Side-chain substitutions in a minibinder against a DUF5667 protein

The target is a DUF5667 domain-containing protein from Gemmataceae.

Target sequence: MKAKRWGVTTGVMLVLSAWVGAQAPGRVLPAADRARLFQHHRVLAGMLVDHGLDLAASRHPLDRAEECQRTARTLGQALHRAAQEQDTSRLNQLSELLVLVIREGLAPTLHEAARLISPQSPEAKRLRDIRDRSRGELAQLRQQLTLEEAAERGLPLQTVLERLTSAESQLRLLGEEASTPASSSR

Starting binder sequence: MDEEDRIFARAMAKFMKLLKPMNKIEENGEEDADEEGFRILKEIVILMLDGFRKKRKAEKKKEKR

Co-folded model of the target and the binder:
């Protein structure tokens, strides 16, 4: 919490964004800021549509899992960028979408594939590789956001970090201490 | 033409309908563009996941046999 006392704010960031400072605009964004925020959404929408079309074209459950993983990566990159820009609204919005993709797309697909695939097959390795890559990227994102929180007081990351931890846990495979609702009650 | 091509064509049509308003929002400079942009992003994700669920159900039905 000491990040503000010496100009960590001054040195790191603000440099970047200077600028508006004195007159807190918070309640109504200037037109240029609204246009810039909209462009982020437009670019992201195009990328998400590309992933959705690739998902619709995929023929194998593991190809679909890879498309979900790529979608999660795209959302995670956008989420990290929102944290760097201190865009609280987008942080919450994008973390909601990222969790939705993991919980409703990637995790169910991996769990279904794990039941169908022989443990000794090359497909079992591919499945574990997709899952490990996805968990690793979520963990890396959590670490990156923790660093942004330490640099910027008041950034409301607790809910976002909890969502990422939950999403990461949903990628546990059969036999890995599966998380039923509450936890380890046998 | 196989079923995958029909699924793709349908998905393309639905996704393109979601993207069209984004160009109009930008051109009009609307004050609620950020909220509308996110609503469209969320609908894209929901549409993606809905198609995904349908494929999983179809595969489970085949597995049952």
């Amino acid at each position: 919490m000491k990040a503000k006392r010496w100009g960590v704010t001054t040195g790191v960031m603000l440099v970047l964004s200077a600028w508006v400072g004195a007159q807190a605009p918070g309640r109504v964004l200037p037109a240029a800021d609204r246009a810039r925020l909209f462009q982020h959404h437009r670019v992201l929408a195009g990328m998400l549509v590309d992933h959705g079309l690739d998902l619709a074209a995929s023929r194998h459950p593991l190809d679909r899992a890879e498309e979900c993983q790529r979608t999660a990566r795209t959302l995670g990159q956008a989420l990290h960028r929102a944290a760097q820009e201190q865009d609280t609204s987008r942080l919450n919005q994008l973390s909601e979408l990222l969790v939705l993709v993991i919980r409703e797309g990637l995790a169910p697909t991996l769990h279904e594939a794990a039941r169908l695939i022989s443990p000794q097959s090359p497909e079992a390795k591919r499945l574990r590789d997709i899952r490990d890559r996805s968990r690793g990227e979520l963990a890396q994102l959590r670490q990156q956001l923790t660093l942004e929180e330490a640099a910027e007081r008041g950034l409301p990351l607790q809910t976002v970090l909890e969502r990422l931890t939950s999403a990461e846990s949903q990628l546990r495979l059969l036999g890995e201490e599966a998380s039923t609702p509450a936890s380890s009650s046998r | 033409m196989d079923e995958e091509d029909r699924i793709f064509a349908r998905a393309m049509a639905k996704f393109m309908k979601l993207l069209k308003p984004m160009n109009k929002i930008e051109e009009n400079g609307e004050e609620d563009a950020d909220e509308e942009g996110f609503r469209i992003l969320k609908e894209i994700v929901i549409l993606m996941l809905d198609g995904f669920r349908k494929k999983r159900k179809a595969e489970k039905k085949k597995e049952k046999r």

Every structure and binding effect described here is inferred by computation rather than observed.

1. Problem: The starting binder is the first parent sequence. Its Phe8 rests on target Leu53 and Ala57, and its Leu49 on target Leu100, Val101 and Glu104. Do Phe8→Trp and Leu49→Glu leave predicted binding better or worse? Solution: Far worse, and the parent sequence stays. No reliable bound arrangement emerges. A carboxylate beside hydrophobic residues and an acid is plausibly costly, though the larger ring may also contribute.

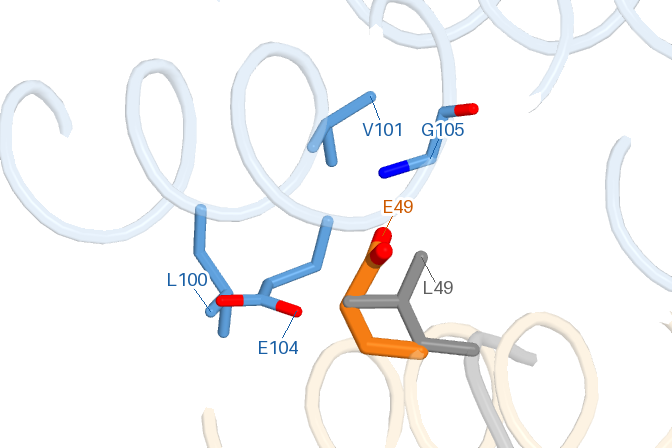
Leu49→Glu beside target Leu100, Val101 and Glu104, with the old side chain gray, the new one orange and target residues blue. These views use one predicted model apiece and draw its polar contacts as dashes; the description keeps to bonds found in a majority of the models.

2. Problem: Binder Glu4 touches target Arg59, while binder Lys55 hydrogen-bonds to the target backbone at Ala56 and Ser58, near positively charged Arg64. Do Glu4→Asp and Lys55→Tyr weaken predicted binding? Solution: No, it looks unaffected, and neither is kept. Asp4 forms a salt bridge with target Arg59. Tyr55 lies against target Arg64 and bonds to the backbone at Ser58 and Arg59, so the new interactions may simply balance the old.

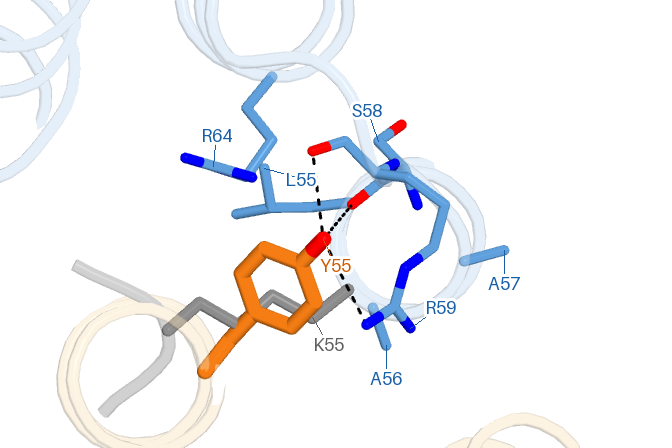
Lys55→Tyr near target Ala56, Ser58, Arg59 and Arg64.

3. Problem: Binder Leu49 contacts target Leu100, Val101 and Glu104, and binder Lys60 pairs with target Glu112. Claim: a design with Leu49→Lys and Lys60→Arg is predicted to bind about as well as the parent sequence. True or false? Solution: False; it fares far worse and cannot be placed confidently on the target. Both charges at position 49 have now accompanied large losses, suggesting a need for a hydrophobic side chain, although neither is tested alone.

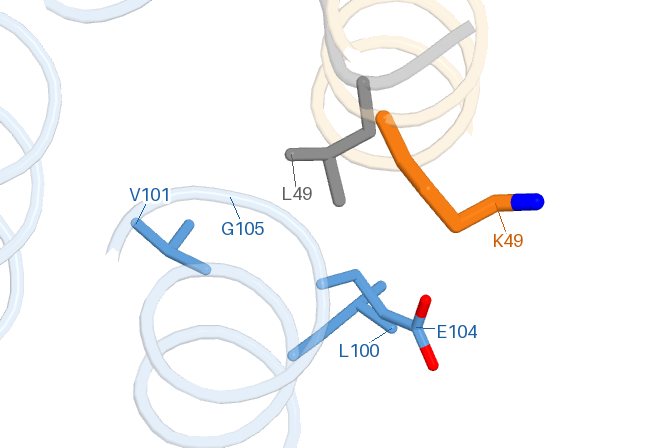
Leu49→Lys beside target Leu100, Val101, Glu104 and Gly105.

4. Problem: Binder Ile25 and Glu26 both touch target Phe38, and Glu26 also hydrogen-bonds to target Gln39 and pairs with target Arg42. Should Ile25→Met and Glu26→Tyr go into affinity maturation? Solution: No; they are predicted to undermine binding. The binder shifts, Met25 finds no lasting contact, and Tyr26 settles against target Arg34, Leu37, Phe38 and His41. These aromatic contacts apparently fail to repay the lost salt bridge and isoleucine packing.

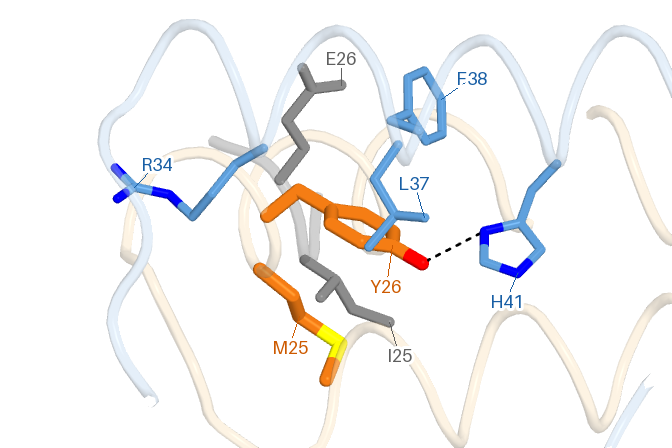
Glu26→Tyr and Ile25→Met near target Arg34, Leu37, Phe38 and His41, with the old binder overlaid on the new pose.

5. Problem: Binder Ile7 grazes target Ala56, and binder Ala33 sits against target Phe38. Is predicted binding better or worse with Ile7→Leu and Ala33→Ile? Solution: Worse. Leu7 has no steady partner. Ile33 reaches target Arg34, Leu37 and Phe38, but binder Asp34 and Leu41 lose contacts with target His41. The added bulk may lift this end of the binder's second helix.

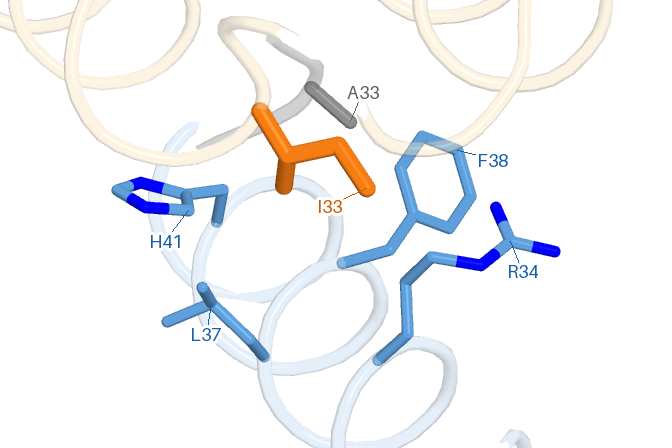
Ala33→Ile beside target Arg34, Leu37, Phe38 and His41.

6. Problem: Binder Ile25 leans on target Phe38, and binder Glu26 engages target Phe38, Gln39 and Arg42. Do Ile25→Leu and Glu26→Asn weaken modelled binding? Solution: Yes, they do. Leu25 preserves the contact with target Phe38, but the shorter, neutral Asn26 holds nothing consistently. Losing glutamate's reach and charge is the likelier cause.

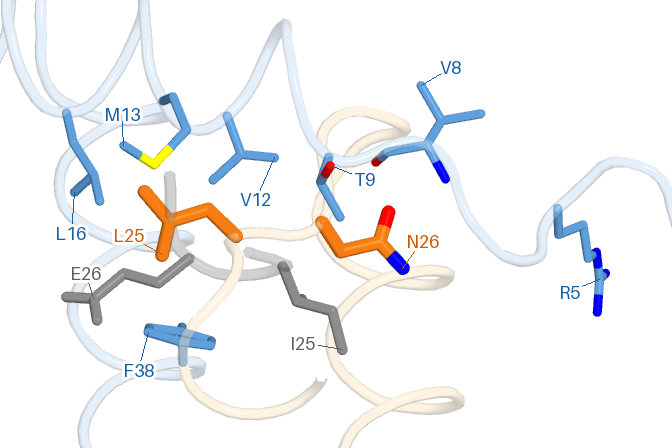
Glu26→Asn and Ile25→Leu with target residues including Val12, Met13, Leu16 and Phe38, the old binder overlaid on the new pose.

7. Problem: Binder Lys55 contacts target Ala56, Ser58 and Arg64, while binder Glu63 touches target Leu116 near acidic Glu112. Claim: Lys55→Glu with Glu63→Lys leaves predicted binding about equal. True or false? Solution: True, and the parent sequence is retained. Glu55 only brushes target Arg64, Lys63 has no stable contact, and binder Glu59 loses its salt bridge to that arginine. Relief of like-charge repulsion may offset the losses.

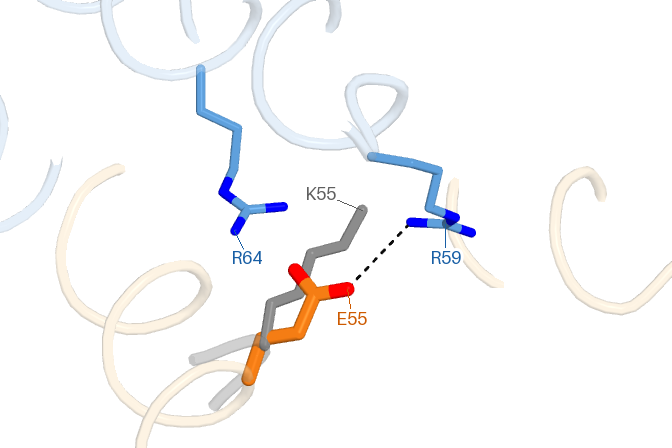
Lys55→Glu near target Arg59 and Arg64, with the old binder overlaid on the new pose.

8. Problem: Binder Glu26 meets target Phe38, Gln39 and Arg42, and binder Glu63 meets target Leu116. Should Glu26→Asn and Glu63→Lys be carried forward? Solution: No; computed binding declines. Asn26 touches target Arg34 and Phe38 without glutamate's polar bonds, and Lys63 skims target Leu116. Binder Phe15 and Leu19 also lose packing, which suggests that the acid at position 26 helps seat the first helix.

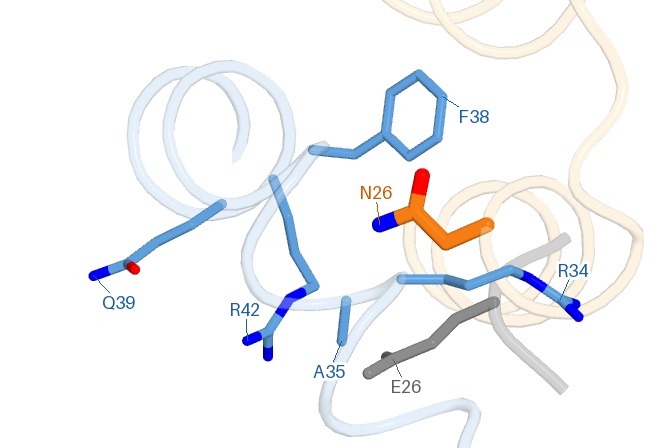
Glu26→Asn near target Arg34, Phe38, Gln39 and Arg42.

9. Problem: Binder Glu4 touches target Arg59, and binder Met48 lies against target His51, Gly52 and Thr71. Do Glu4→His and Met48→Phe leave predicted binding better or worse? Solution: Better, and this design becomes the parent sequence. Phe48 keeps methionine's partners and adds target Leu55, Glu67 and Cys68. His4 still touches target Arg59, which now pairs with binder Asp5, while binder Arg56 pairs with target Glu112. The ring probably fills its pocket more completely, though either substitution could contribute.

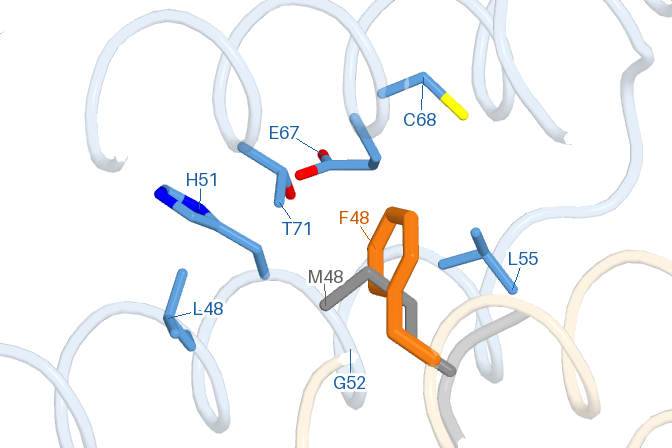
Met48→Phe among target His51, Gly52, Leu55, Glu67, Cys68 and Thr71.

10. Problem: Binder Asp5 forms a salt bridge with target Arg59, and binder Val45 rests on target Leu97. Do Asp5→Trp and Val45→Leu weaken predicted binding? Solution: Yes, greatly. No dependable complex is obtained, so contacts cannot explain the result. Removing the acid, crowding a snug site at position 45, or both could be responsible.

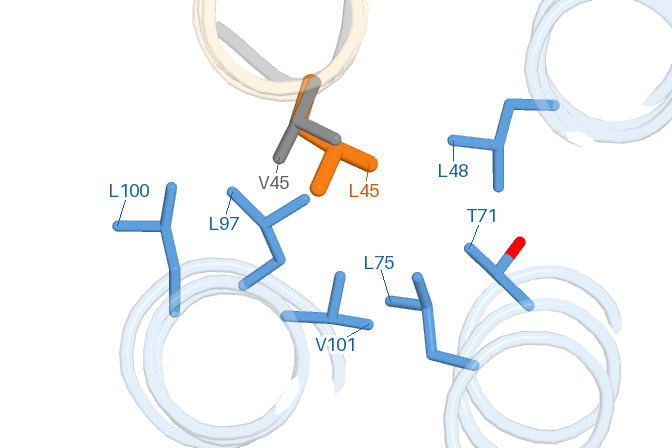
Val45→Leu among target Leu48, Leu75, Leu97, Leu100 and Val101.

11. Problem: Binder Phe8 covers target Leu53, Ala56 and Ala57, while binder Lys42 just reaches target Leu97. Claim: Phe8→Trp with Lys42→Phe matches the parent sequence in predicted binding. True or false? Solution: False; it is far worse. Trp8 contacts target Leu53 and Ala57, Phe42 meets target Leu97, and binder Asp5 loses its salt bridge. The larger rings may disturb the fit, but these modest changes hardly explain so large a drop.

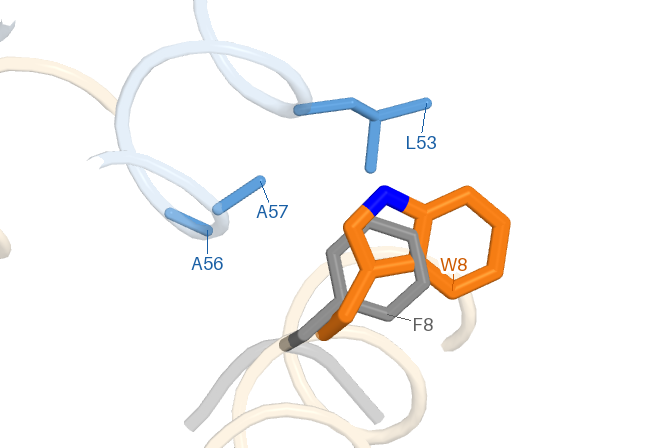
Phe8→Trp beside target Leu53, Ala56 and Ala57.

12. Problem: Binder Ala11 lightly touches target Leu53 and Ala56, and the backbone of binder Asp34 hydrogen-bonds to target His41. Do Ala11→Met and Asp34→Thr belong in affinity maturation? Solution: No; they are expected to reduce binding. Met11 settles on target Ala56, but Thr34 makes only glancing contact with target His41. The lost hydrogen bond may outweigh the added packing.

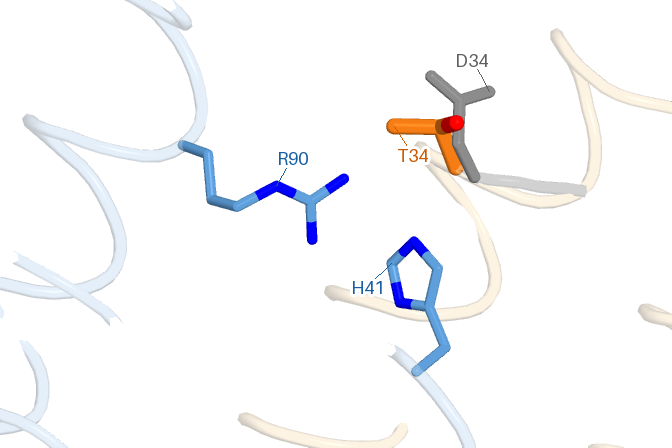
Asp34→Thr near target His41 and Arg90, with the old binder overlaid on the new pose.

13. Problem: Binder Leu41 nestles among target His41, Leu44, Ala45 and Leu48, and binder Arg53 pairs with target Glu104. Is modelled binding better or worse after Leu41→Gln and Arg53→Ala? Solution: Far worse. Gln41 occupies the same site and hydrogen-bonds to target Arg90 and the His41 backbone, while Ala53 loses contact. Binder Asp5 and Arg56 also lose salt bridges. Burying an amide among hydrophobic residues and giving up charge pairs probably cost more than the new bonds return.

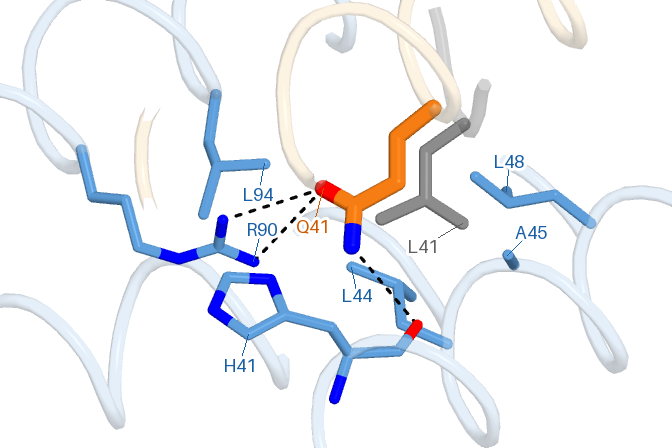
Leu41→Gln among target His41, Leu44, Ala45, Leu48 and Arg90.

14. Problem: Binder Glu26 bonds to target Gln39 and Arg42, and binder Lys55 to the target backbone at Ala56 and Ser58. Do Glu26→Phe and Lys55→Phe weaken computed binding? Solution: Yes, severely, leaving the binder's placement uncertain. Phenylalanine's ring can replace neither set of polar bonds. Since position 55 appears to tolerate tyrosine and glutamate, suspicion falls mainly on position 26.

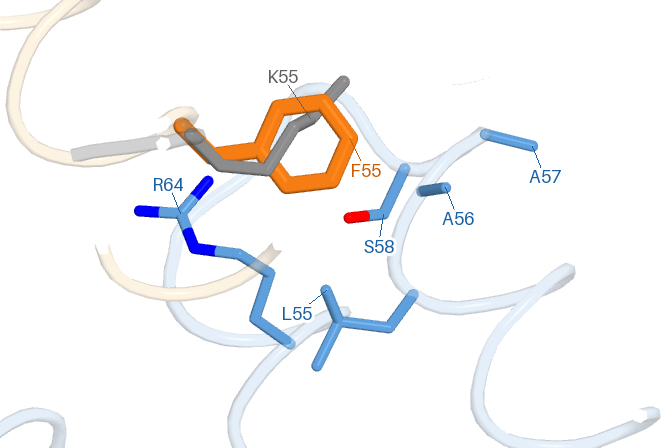
Lys55→Phe near target Ala56, Ser58 and Arg64, with the variant overlaid on the earlier design's pose.

15. Problem: Binder Val45 touches target Leu97, and binder Phe48 fills the pocket around target Gly52, Cys68 and Thr71. Claim: Val45→Trp with Phe48→Thr leaves predicted binding about equal. True or false? Solution: False; it is far worse. Trp45 takes over much of that pocket, Thr48 meets target Leu55 and Ala56, and the binder shifts, costing its Phe8 and Leu19 contacts. Moving the large ring one helical turn seems to pull the interface out of register.

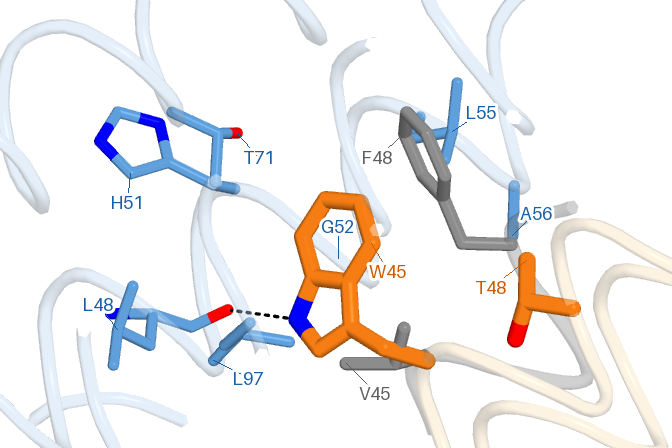
Val45→Trp and Phe48→Thr among target His51, Gly52, Leu55, Ala56, Thr71 and Leu97.

16. Problem: Binder Asn23 grazes target Arg42, and binder Glu63 now has no consistent partner. Should Asn23→Asp and Glu63→Lys be carried forward? Solution: Yes; they are predicted to boost binding and enter the parent sequence. Asp23 forms a salt bridge with target Arg42, whereas Lys63 merely brushes target Leu116. The new charge pair is the likelier reason, since earlier designs containing Lys63 show no gain, but neither substitution is isolated.

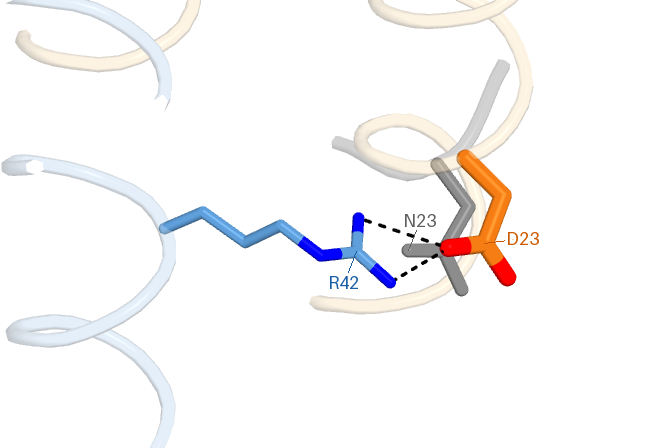
Asn23→Asp beside target Arg42.

17. Problem: Binder Asp34 contacts target Arg34 and His41 and pairs with target Arg90, while binder Gly37 skims target Phe38 and His41. Do Asp34→Gln and Gly37→Tyr leave predicted binding better or worse? Solution: Worse. Gln34 hydrogen-bonds to target His41 and Ser89, and Tyr37 lies against target His41 and Ala45. Salt bridges from binder positions 23 and 34 disappear, along with packing by its Met22 and Ile25. Lost charge and crowding by the ring may both matter.

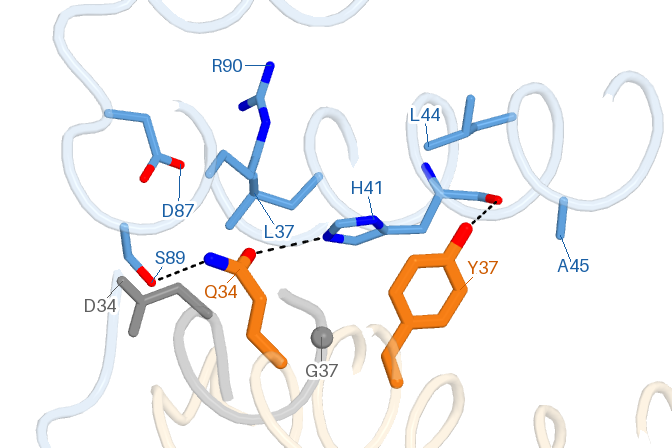
Asp34→Gln and Gly37→Tyr near target His41, Ala45, Ser89 and Arg90, with the old binder overlaid on the new pose.

The best overall is design 16, which carries Glu4→His, Asn23→Asp, Met48→Phe and Glu63→Lys. It is predicted to bind far better than the starting binder, with a confidently modelled interface.

Final binder sequence: MDEHDRIFARAMAKFMKLLKPMDKIEENGEEDADEEGFRILKEIVILFLDGFRKKRKAEKKKKKR

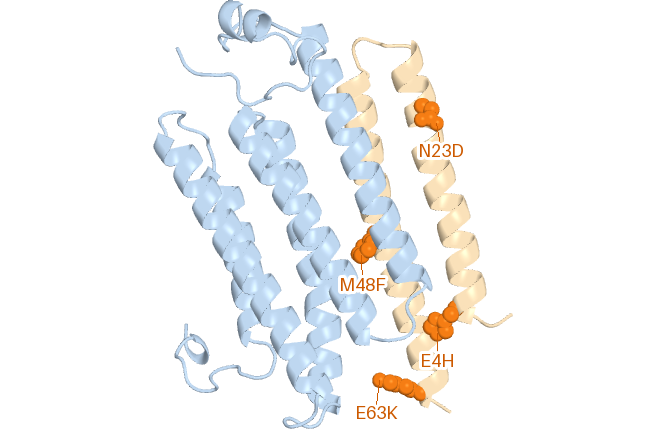
The final complex, with the target pale blue, the binder pale orange and the side chains that differ from the start as orange spheres.

The predictions favor a binder whose two helices present a closely fitted hydrophobic face. On the first, Phe8, Met12, Phe15, Leu19, Met22 and Ile25 follow the target from Ala57 back to Phe38. On the second, binder Phe38, Leu41, Ile44, Val45, Phe48, Leu49 and Phe52 complete the core. The favored pattern is an aromatic ring at 48 facing target Gly52 and Cys68, a compact side chain at 45, and leucines at 41 and 49.

Around that core, the predictions favor acids facing the target's arginines: binder Asp5 with target Arg59, binder Asp23 and Glu26 with target Arg42, and binder Asp34 with target Arg90. Binder positions 4, 55 and 63 appear more permissive.

Because the substitutions come in pairs, each single-position preference is an inference. Taken together, they argue against charge at 49, a polar residue at 41, replacing Glu26 or Asp34, and extra bulk at 8, 33, 37 or 45. Extra local contacts seem to count for little when they displace packing or salt bridges elsewhere.